The surface we are looking at belongs to an acylphosphatase from an unclassified member of the Elusimicrobiota. The binder covers a glycine-containing loop, the helix that follows it with its exposed phenylalanines, and a neighbouring loop that carries a tryptophan.

Here is the target: MRMHMLIKGKVQGVGYRFFTVQAANKMGLKGWVQNLPDGDVEAEVQGTEELISSFVNHLKKGHAWARVDSMQTEPLPEKSGESDFEIRG

And here is the starting design, a helical minibinder of 90 residues: GKFTKEVLERLKEKFSDEFGPKEAKEILEILKEAKKNAKEIKDKKDRKRFEELVKSYEDIVDNNKKISDKIAMKQMGILFEIIPILVKAQ

Backbone model:
């Protein structure tokens, strides 16, 4: 499955994108993460439902210095050809 | 404890969305000082892992004068393994 994520809170300026990529790589997930101009973080993640569920929970709770106020998720069509999880911006 | 909380606060001051050779060296100095006081990490398995992670971070800093995106991801990956150990130990 593939999922779009919009993450709100104190999530920029604290290395959250690096945290996100490290978590995705440990779980073998594909996709990308980026900072948005309004202070939000946006991501797409692809993998098994079980691994995506673990990833979402880790992104909500696992960063010592971030504060995640909300996380909006929406299913997407799967993509082929992605080899890793990357930072877009 | 109080020692590990202080280390976490010093690391937090250096954390940002940008990561360069200066920040990498400053973080290494914090980690080396914390390693001298590693007995404050009471769990022996966590202490050993912490010391291994600090050594790995040091090796990357010592062997890389420039920080590519790939090197930055390795350094930050190690830091995100260290931080939970320190949080648990506070």
């Amino acid at each position: 499955m593939r999922m779009h994520m919009l993450i709100k809170g104190k999530v920029q300026g604290v290395g959250y994108r690096f945290f996100t990529v490290q978590a995705a790589n440990k779980m073998g997930l594909k996709g990308w993460v980026q900072n948005l101009p309004d202070g939000d973080v946006e991501a797409e993640v692809q993998g098994t439902e079980e691994l995506i569920s673990s990833f979402v929970n880790h992104l909500k709770k696992g960063h010592a210095w971030a504060r995640v106020d909300s996380m909006q998720t929406e299913p997407l069509p799967e993509k082929s050809g992605e080899s890793d999880f990357e930072i877009r911006g | 404890g109080k020692f590990t909380k202080e280390v976490l606060e010093r690391l937090k001051e250096k954390f940002s969305d940008e990561f360069g050779p200066k920040e990498a060296k400053e973080i290494l100095e914090i980690l080396k000082e914390a390693k001298k006081n590693a007995k404050e990490i009471k769990d022996k398995k966590d202490r050993k892992r912490f010391e291994e992670l600090v050594k790995s971070y040091e090796d990357i800093v010592d062997n890389n004068k420039k920080i590519s995106d790939k090197i930055a991801m390795k350094q930050m990956g190690i830091l995100f393994e260290i931080i939970p150990i320190l949080v648990k130990a506070q």

All the structures and outcomes I describe are computed, and none has been checked by experiment.

At the start, the binder's Leu11 and Lys12 in helix 1, Phe15 in the following loop and Ile83 in helix 4 gather around the target's Trp65. Helix 4 also lays Met73, Met76 and Phe80 against the target's Phe18, while the binder's Asp17 meets the target's loop at Gly13 and Gly15. A script chooses the substitutions, and each mutant is built on, and compared with, the best design so far, which I call the incumbent.

We begin with M73Q, which ranks better than the starting design. Glutamine rests against the target's Phe18 and Val21, just as methionine did. Elsewhere, the binder's Lys70 gains a salt bridge to the target's Asp84, and its Ala72 now reaches Phe18. A polar tip may suit this edge of the patch, though the gain could also come from those neighbours. This mutant becomes the incumbent.

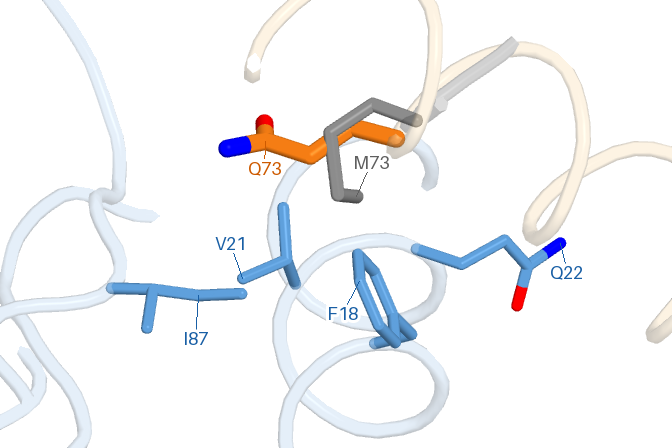
M73Q, with the old side chain in gray, the new one in orange, and the target's Phe18, Val21, Gln22 and Ile87 in blue. Each close-up shows one of several predicted models, with close polar atoms joined by dashes; the discussion ignores those that don't recur across predictions.

K12H, in helix 1, ranks about level with the incumbent. Histidine lies against the target's Trp65 as lysine did, so a ring and a flexible chain seem to serve equally here. We keep lysine.

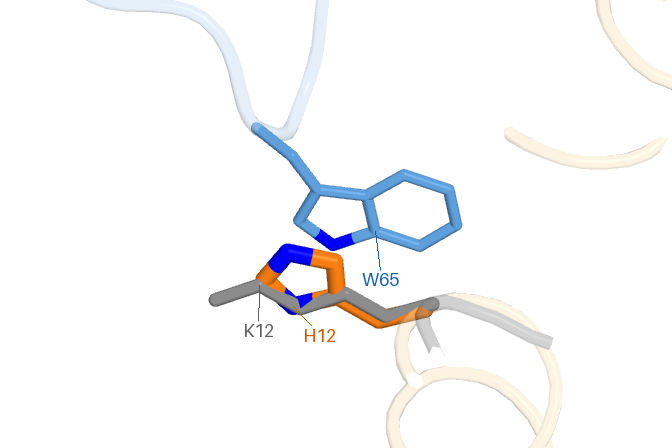
K12H beside the target's Trp65.

Next is D17N+I83L+V87A, which scores far below the incumbent and cannot be placed on the target with confidence. In the incumbent, Asp17 hydrogen-bonds to the backbone of the target's Gly13, Val14 and Gly15 and to Asn35; Ile83 leans on Trp65, and Val87 just grazes Ala64. Removing the charge from such a well-connected aspartate is the natural suspect, but this mutant cannot separate the substitutions.

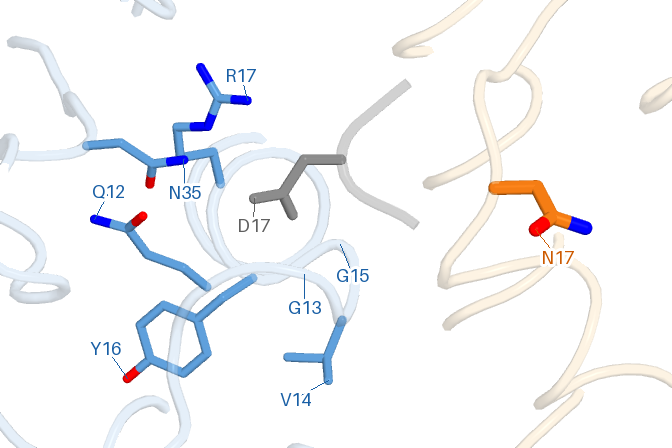
D17N, laid onto the earlier design's pose, by the target's Gly13, Val14, Gly15, Arg17 and Asn35.

F19W+A72S+I83V is predicted to impair binding. The binder's loop residue Phe19 sat against the target's Phe18, and tryptophan finds no lasting contact. Serine at 72 only brushes Phe18, whereas valine at 83 still meets Trp65. The backbone hydrogen bond from the binder's Ser16 to the target's Gly15 goes too, along with the Lys70 salt bridge. Thinner coverage of Phe18 is a plausible cause, though I cannot assign it to one substitution.

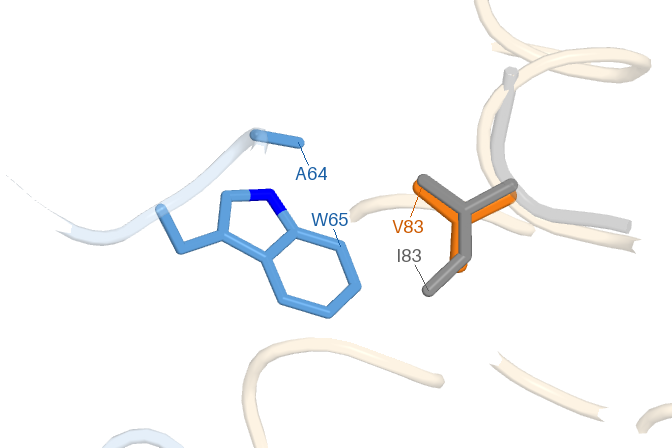
I83V next to the target's Ala64 and Trp65.

With V87A alone, the design ranks worse. Valine, near the end of helix 4, makes only a glancing contact with the target's Ala64, and the shorter alanine loses it. That touch may matter, or valine may support the binder's own packing.

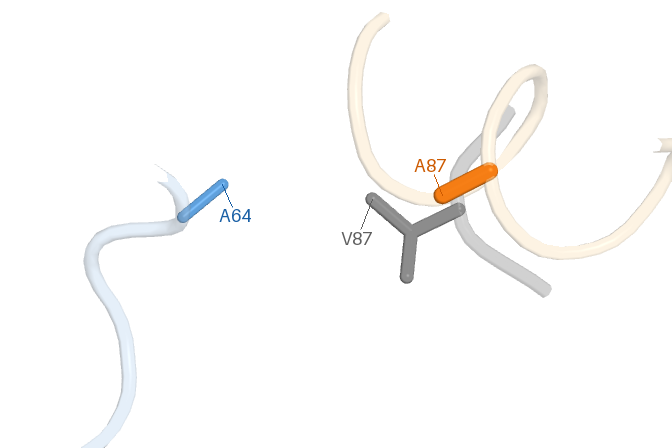
V87A opposite the target's Ala64.

F80Y is predicted to diminish binding sharply, and no reliable pose emerges. The binder's Phe80 nestles among the target's Phe18, Phe19 and His63. Tyrosine adds only a hydroxyl, so I infer that this pocket has no room for it, or no partner to repay the cost of burying it.

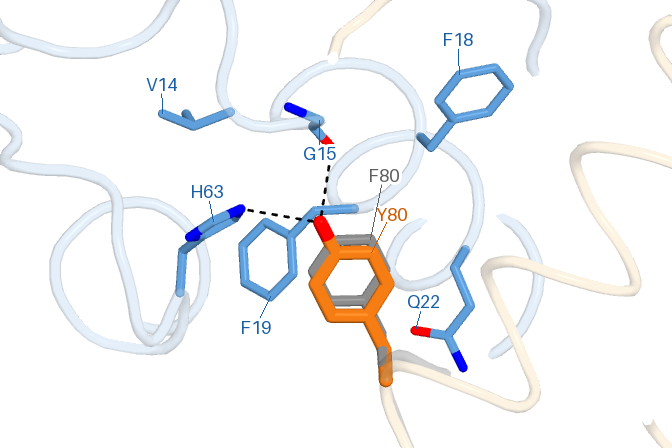
F80Y among the target's Phe18, Phe19 and His63, with Val14, Gly15 and Gln22 nearby.

One position along, E81A scores below the incumbent. Glutamate is just within reach of the target's Gln22 and Lys26, and alanine makes no stable contact. Farther off, the binder's Ser16 and Asp17 lose hydrogen bonds to the backbone of the target's Gly15 and Val14, respectively. Perhaps a weak attraction to Lys26 helps hold the whole binder in register.

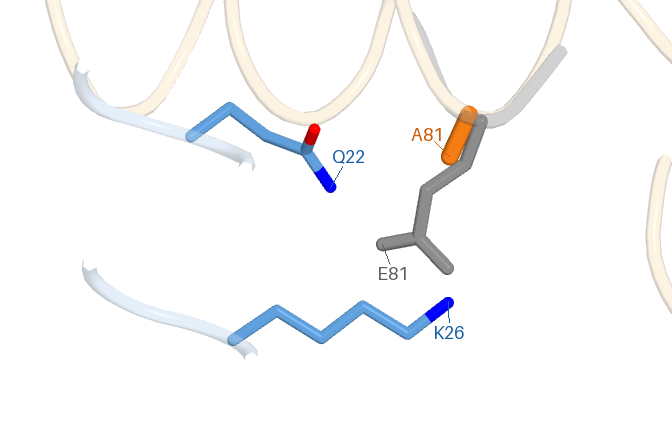
E81A facing the target's Gln22 and Lys26.

Back in helix 1, L11Y ranks far worse. Leucine touches the target's Trp65 only lightly in the incumbent, yet with tyrosine there is no trustworthy placement of the binder. A light contact need not mean spare room: the larger, more polar ring may crowd the interface or the binder's own helices.

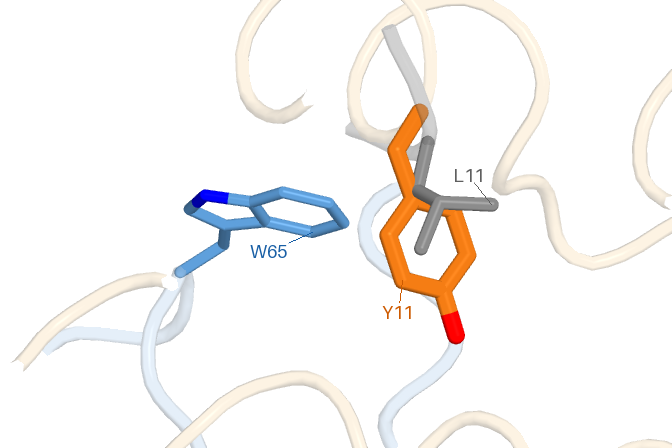
L11Y near the target's Trp65.

K70R leaves predicted binding essentially unchanged. Arginine keeps the positive charge on helix 4 but does not maintain lysine's salt bridge to the target's Asp84. That bridge therefore looks dispensable, and a less likely explanation for the gain with M73Q. The incumbent stands.

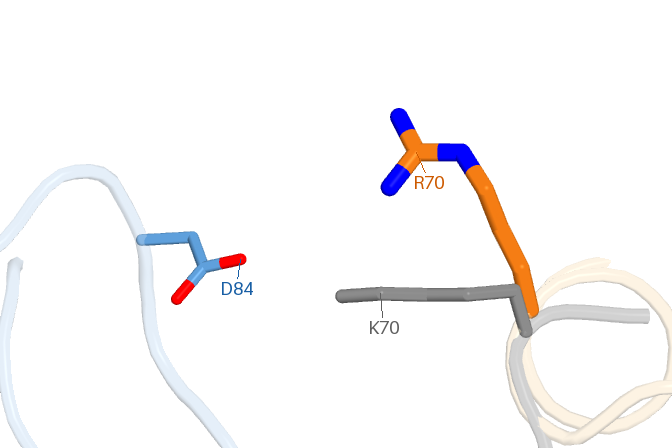
K70R and the target's Asp84.

For I83Y, the prediction is severely impaired binding, with no dependable pose. Isoleucine fits against the target's Trp65, a contact that valine also managed. Tyrosine is longer and more rigid, and probably too bulky for that space.

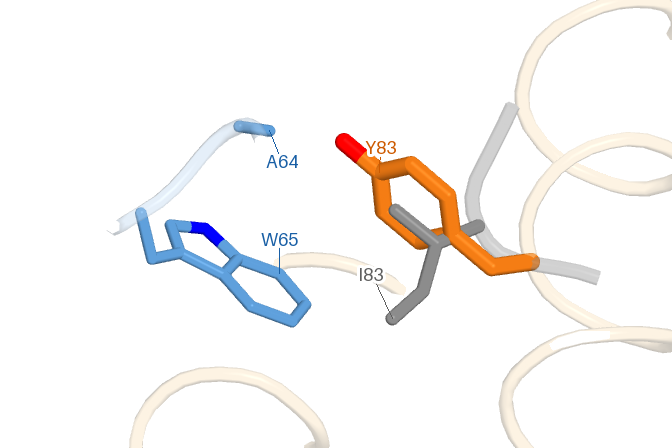
I83Y by the target's Ala64 and Trp65.

L8M+F15L+I83L scores on a par with the incumbent. Methionine at 8 firms up a marginal contact with the target's Trp65, leucine at 15 keeps Trp65 and adds Val14, and leucine at 83 stays on Trp65. The binder's Phe80 picks up the target's Gly15, while Gln73 trades Val21 for Ile87. This surface seems to accept several aliphatic arrangements, but extra contacts do not guarantee a gain, and we keep none of these substitutions.

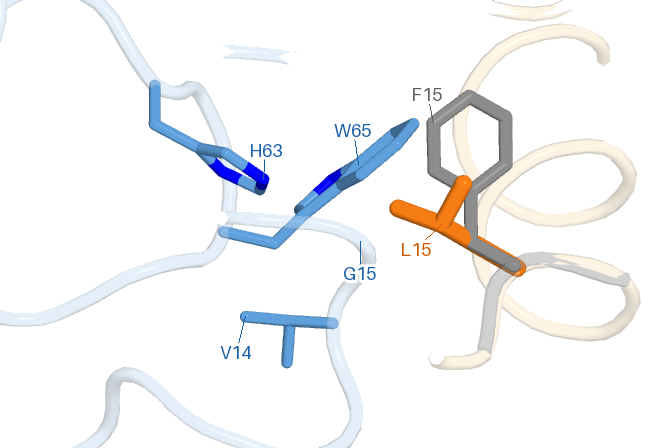
F15L among the target's Val14, Gly15, His63 and Trp65.

L8M+F80Y+I83M ranks far worse, and its position on the target is uncertain. The original residues at 8 and 83 flank the target's Trp65, and Phe80 fills the pocket by Phe18. Since F80Y alone has the same effect, it could account for the result, and we learn little about the methionines.

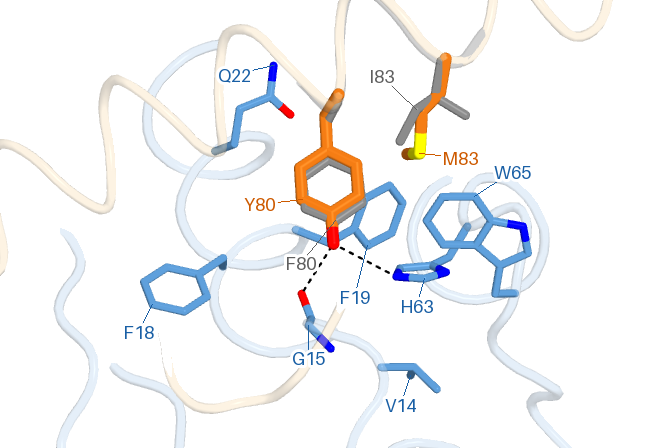
F80Y and I83M, with the target's Phe18, Phe19, His63 and Trp65.

Now F15M, which is predicted to boost binding. Phenylalanine in this binder loop contacted only the target's Trp65; methionine keeps that and also reaches Val14 and Gly15, although the binder's Gln73 slips off Val21. A flexible chain may follow the target's loop more closely than a flat ring. Leucine also reached Val14, without a net gain in its combination, so the exact shape may count. Met15 joins Gln73 in the new incumbent.

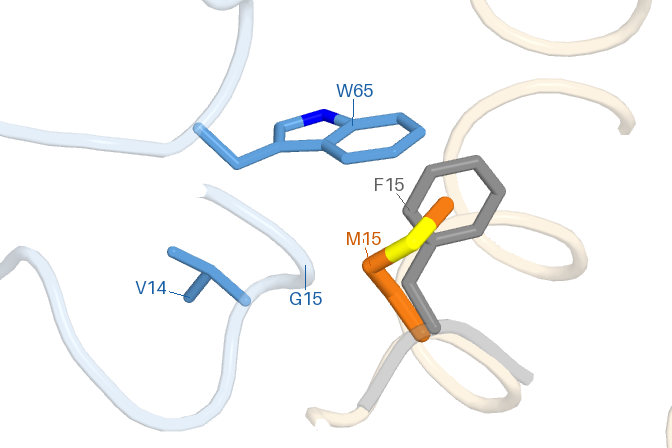
F15M against the target's Val14, Gly15 and Trp65.

E18D scores below this incumbent. Neither acid makes a lasting target contact, but the surrounding binder loop suffers: Met15 leaves the target's Val14, Ser16 loses its bond to Gly15, and Asp17 loses its bond to Val14. Asp17 does gain a salt bridge to the target's Arg17, while the binder's Lys12 comes close to the like-charged Lys10. My reading is that the shorter side chain shifts the loop's conformation.

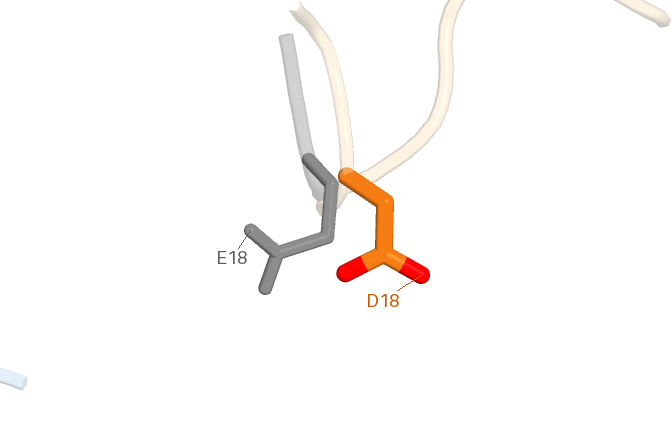
E18D, with no target residue close enough to be drawn.

D17N+Q73E+E81N is predicted to diminish binding greatly, leaving no credible pose to inspect. It alters the aspartate bonded to the target's Gly13 loop, the glutamine on Phe18 and the glutamate skimming Gln22. D17N again appears in a large loss, but again in company, and position 81 has shown its own sensitivity.

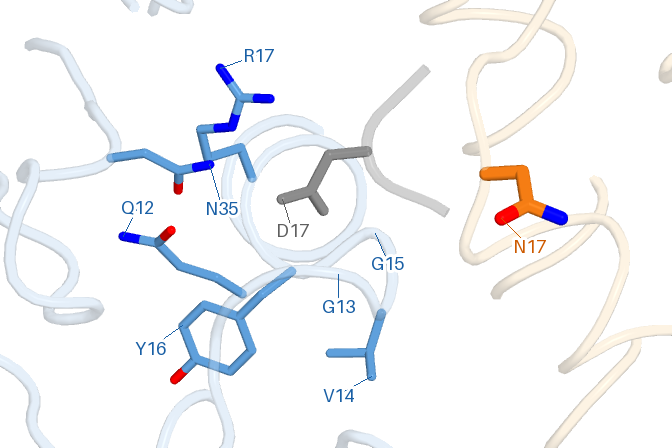
D17N, laid onto the earlier design's pose, beside the target's residues Gln12 to Arg17 and Asn35.

K12H+I27F+E58R ranks far better. Histidine takes over lysine's contact with the target's Trp65, while positions 27 in helix 2 and 58 in helix 3 make no persistent target contact before or after. The contacts do not explain this gain. K12H was neutral in an earlier background, so effects on the binder's own packing or charge are possible, but no substitution can claim the credit. All three pass into the incumbent.

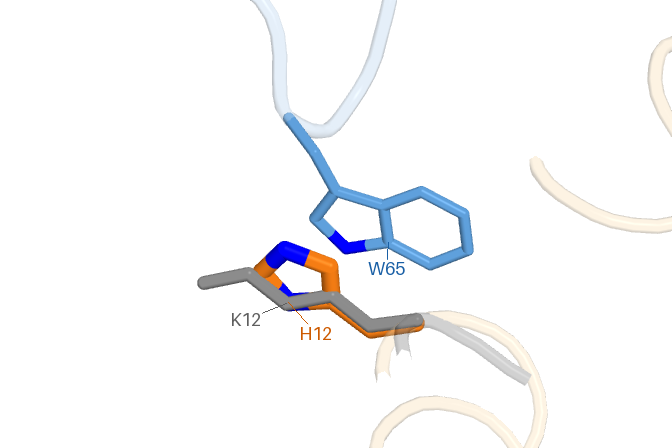
K12H alongside the target's Trp65.

I83V, by itself, scores about the same as the new incumbent. Valine is a carbon smaller and still sits on the target's Trp65. This hints that the loss with F19W+A72S+I83V came from the other substitutions, although the background differs. Isoleucine stays.

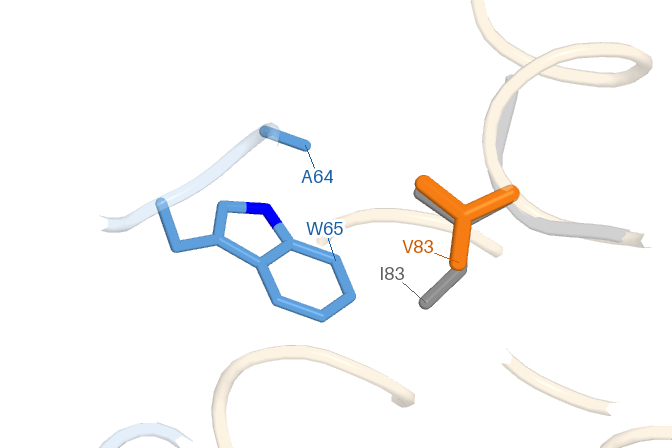
I83V adjoining the target's Ala64 and Trp65.

Q73E makes no appreciable difference to predicted binding. Glutamate keeps glutamine's contact with the target's Phe18 and also reaches Val21. Tolerance of a charge suggests a partly exposed position, where the stem of the side chain does the packing. We retain glutamine.

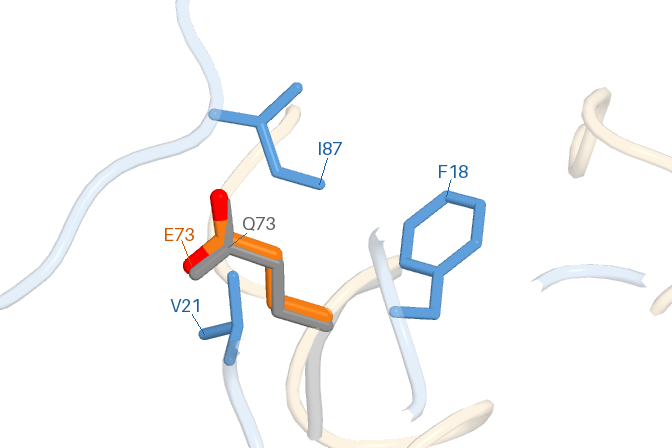
Q73E near the target's Phe18, Val21 and Ile87.

D17N on its own ranks far worse than the incumbent. Aspartate hydrogen-bonds to the backbone of the target's Gly13, Val14 and Gly15, and to Asn35. Of these bonds, asparagine keeps only the one to Gly13; a backbone bond to Arg17 appears, and the binder's Ser16 lets go of Gly15. A carboxylate can accept hydrogen bonds on both oxygens, which suits a cradle of backbone NH groups, whereas asparagine removes the charge and turns one acceptor into a donor. That could also explain both earlier mutants containing D17N.

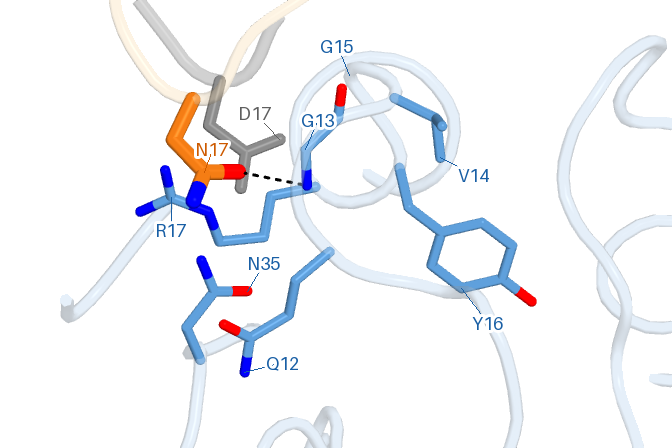
D17N at the target's Gly13, Val14, Gly15, Arg17 and Asn35.

The best design overall, then, carries K12H+F15M+I27F+E58R+M73Q. It ranks far better than the start, and its interface is predicted with confidence.

Its sequence is: GKFTKEVLERLHEKMSDEFGPKEAKEFLEILKEAKKNAKEIKDKKDRKRFEELVKSYRDIVDNNKKISDKIAQKQMGILFEIIPILVKAQ

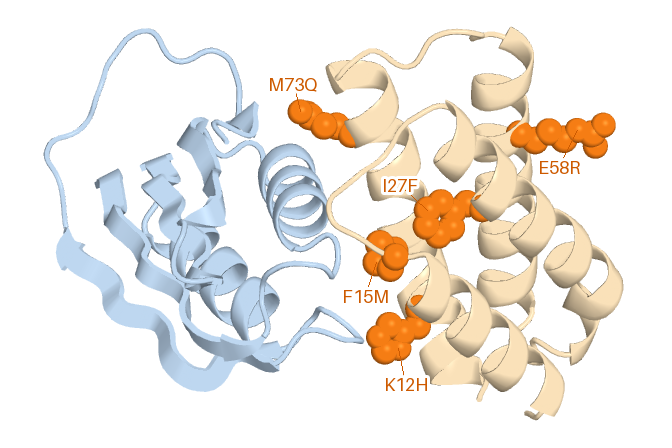
The final complex, with the target in pale blue, the binder in pale orange, and side chains that differ from the start as orange spheres.

So what does this target want? The predictions favor an aspartate at binder position 17, bonded into the target's loop from Gly13 to Gly15, with Ser16 pairing backbone to backbone and Glu18 retained beside it. They favor phenylalanine at 80, in the pocket of the target's Phe18, Phe19 and His63, with the binder's Phe19, Met76 and a polar Gln73 or Glu73 also covering Phe18.

Around the target's Trp65, they favor leucine at 11, a flexible methionine at 15 and a modest aliphatic residue such as isoleucine or valine at 83. Histidine at 12 is best kept with Phe27 and Arg58, since their benefit appears only as a group.

They argue against asparagine at 17, against tyrosine at 11, 80 or 83, and against shortening Glu18, Glu81 or Val87, all of which matter more in these models than their faint or absent target contacts would suggest.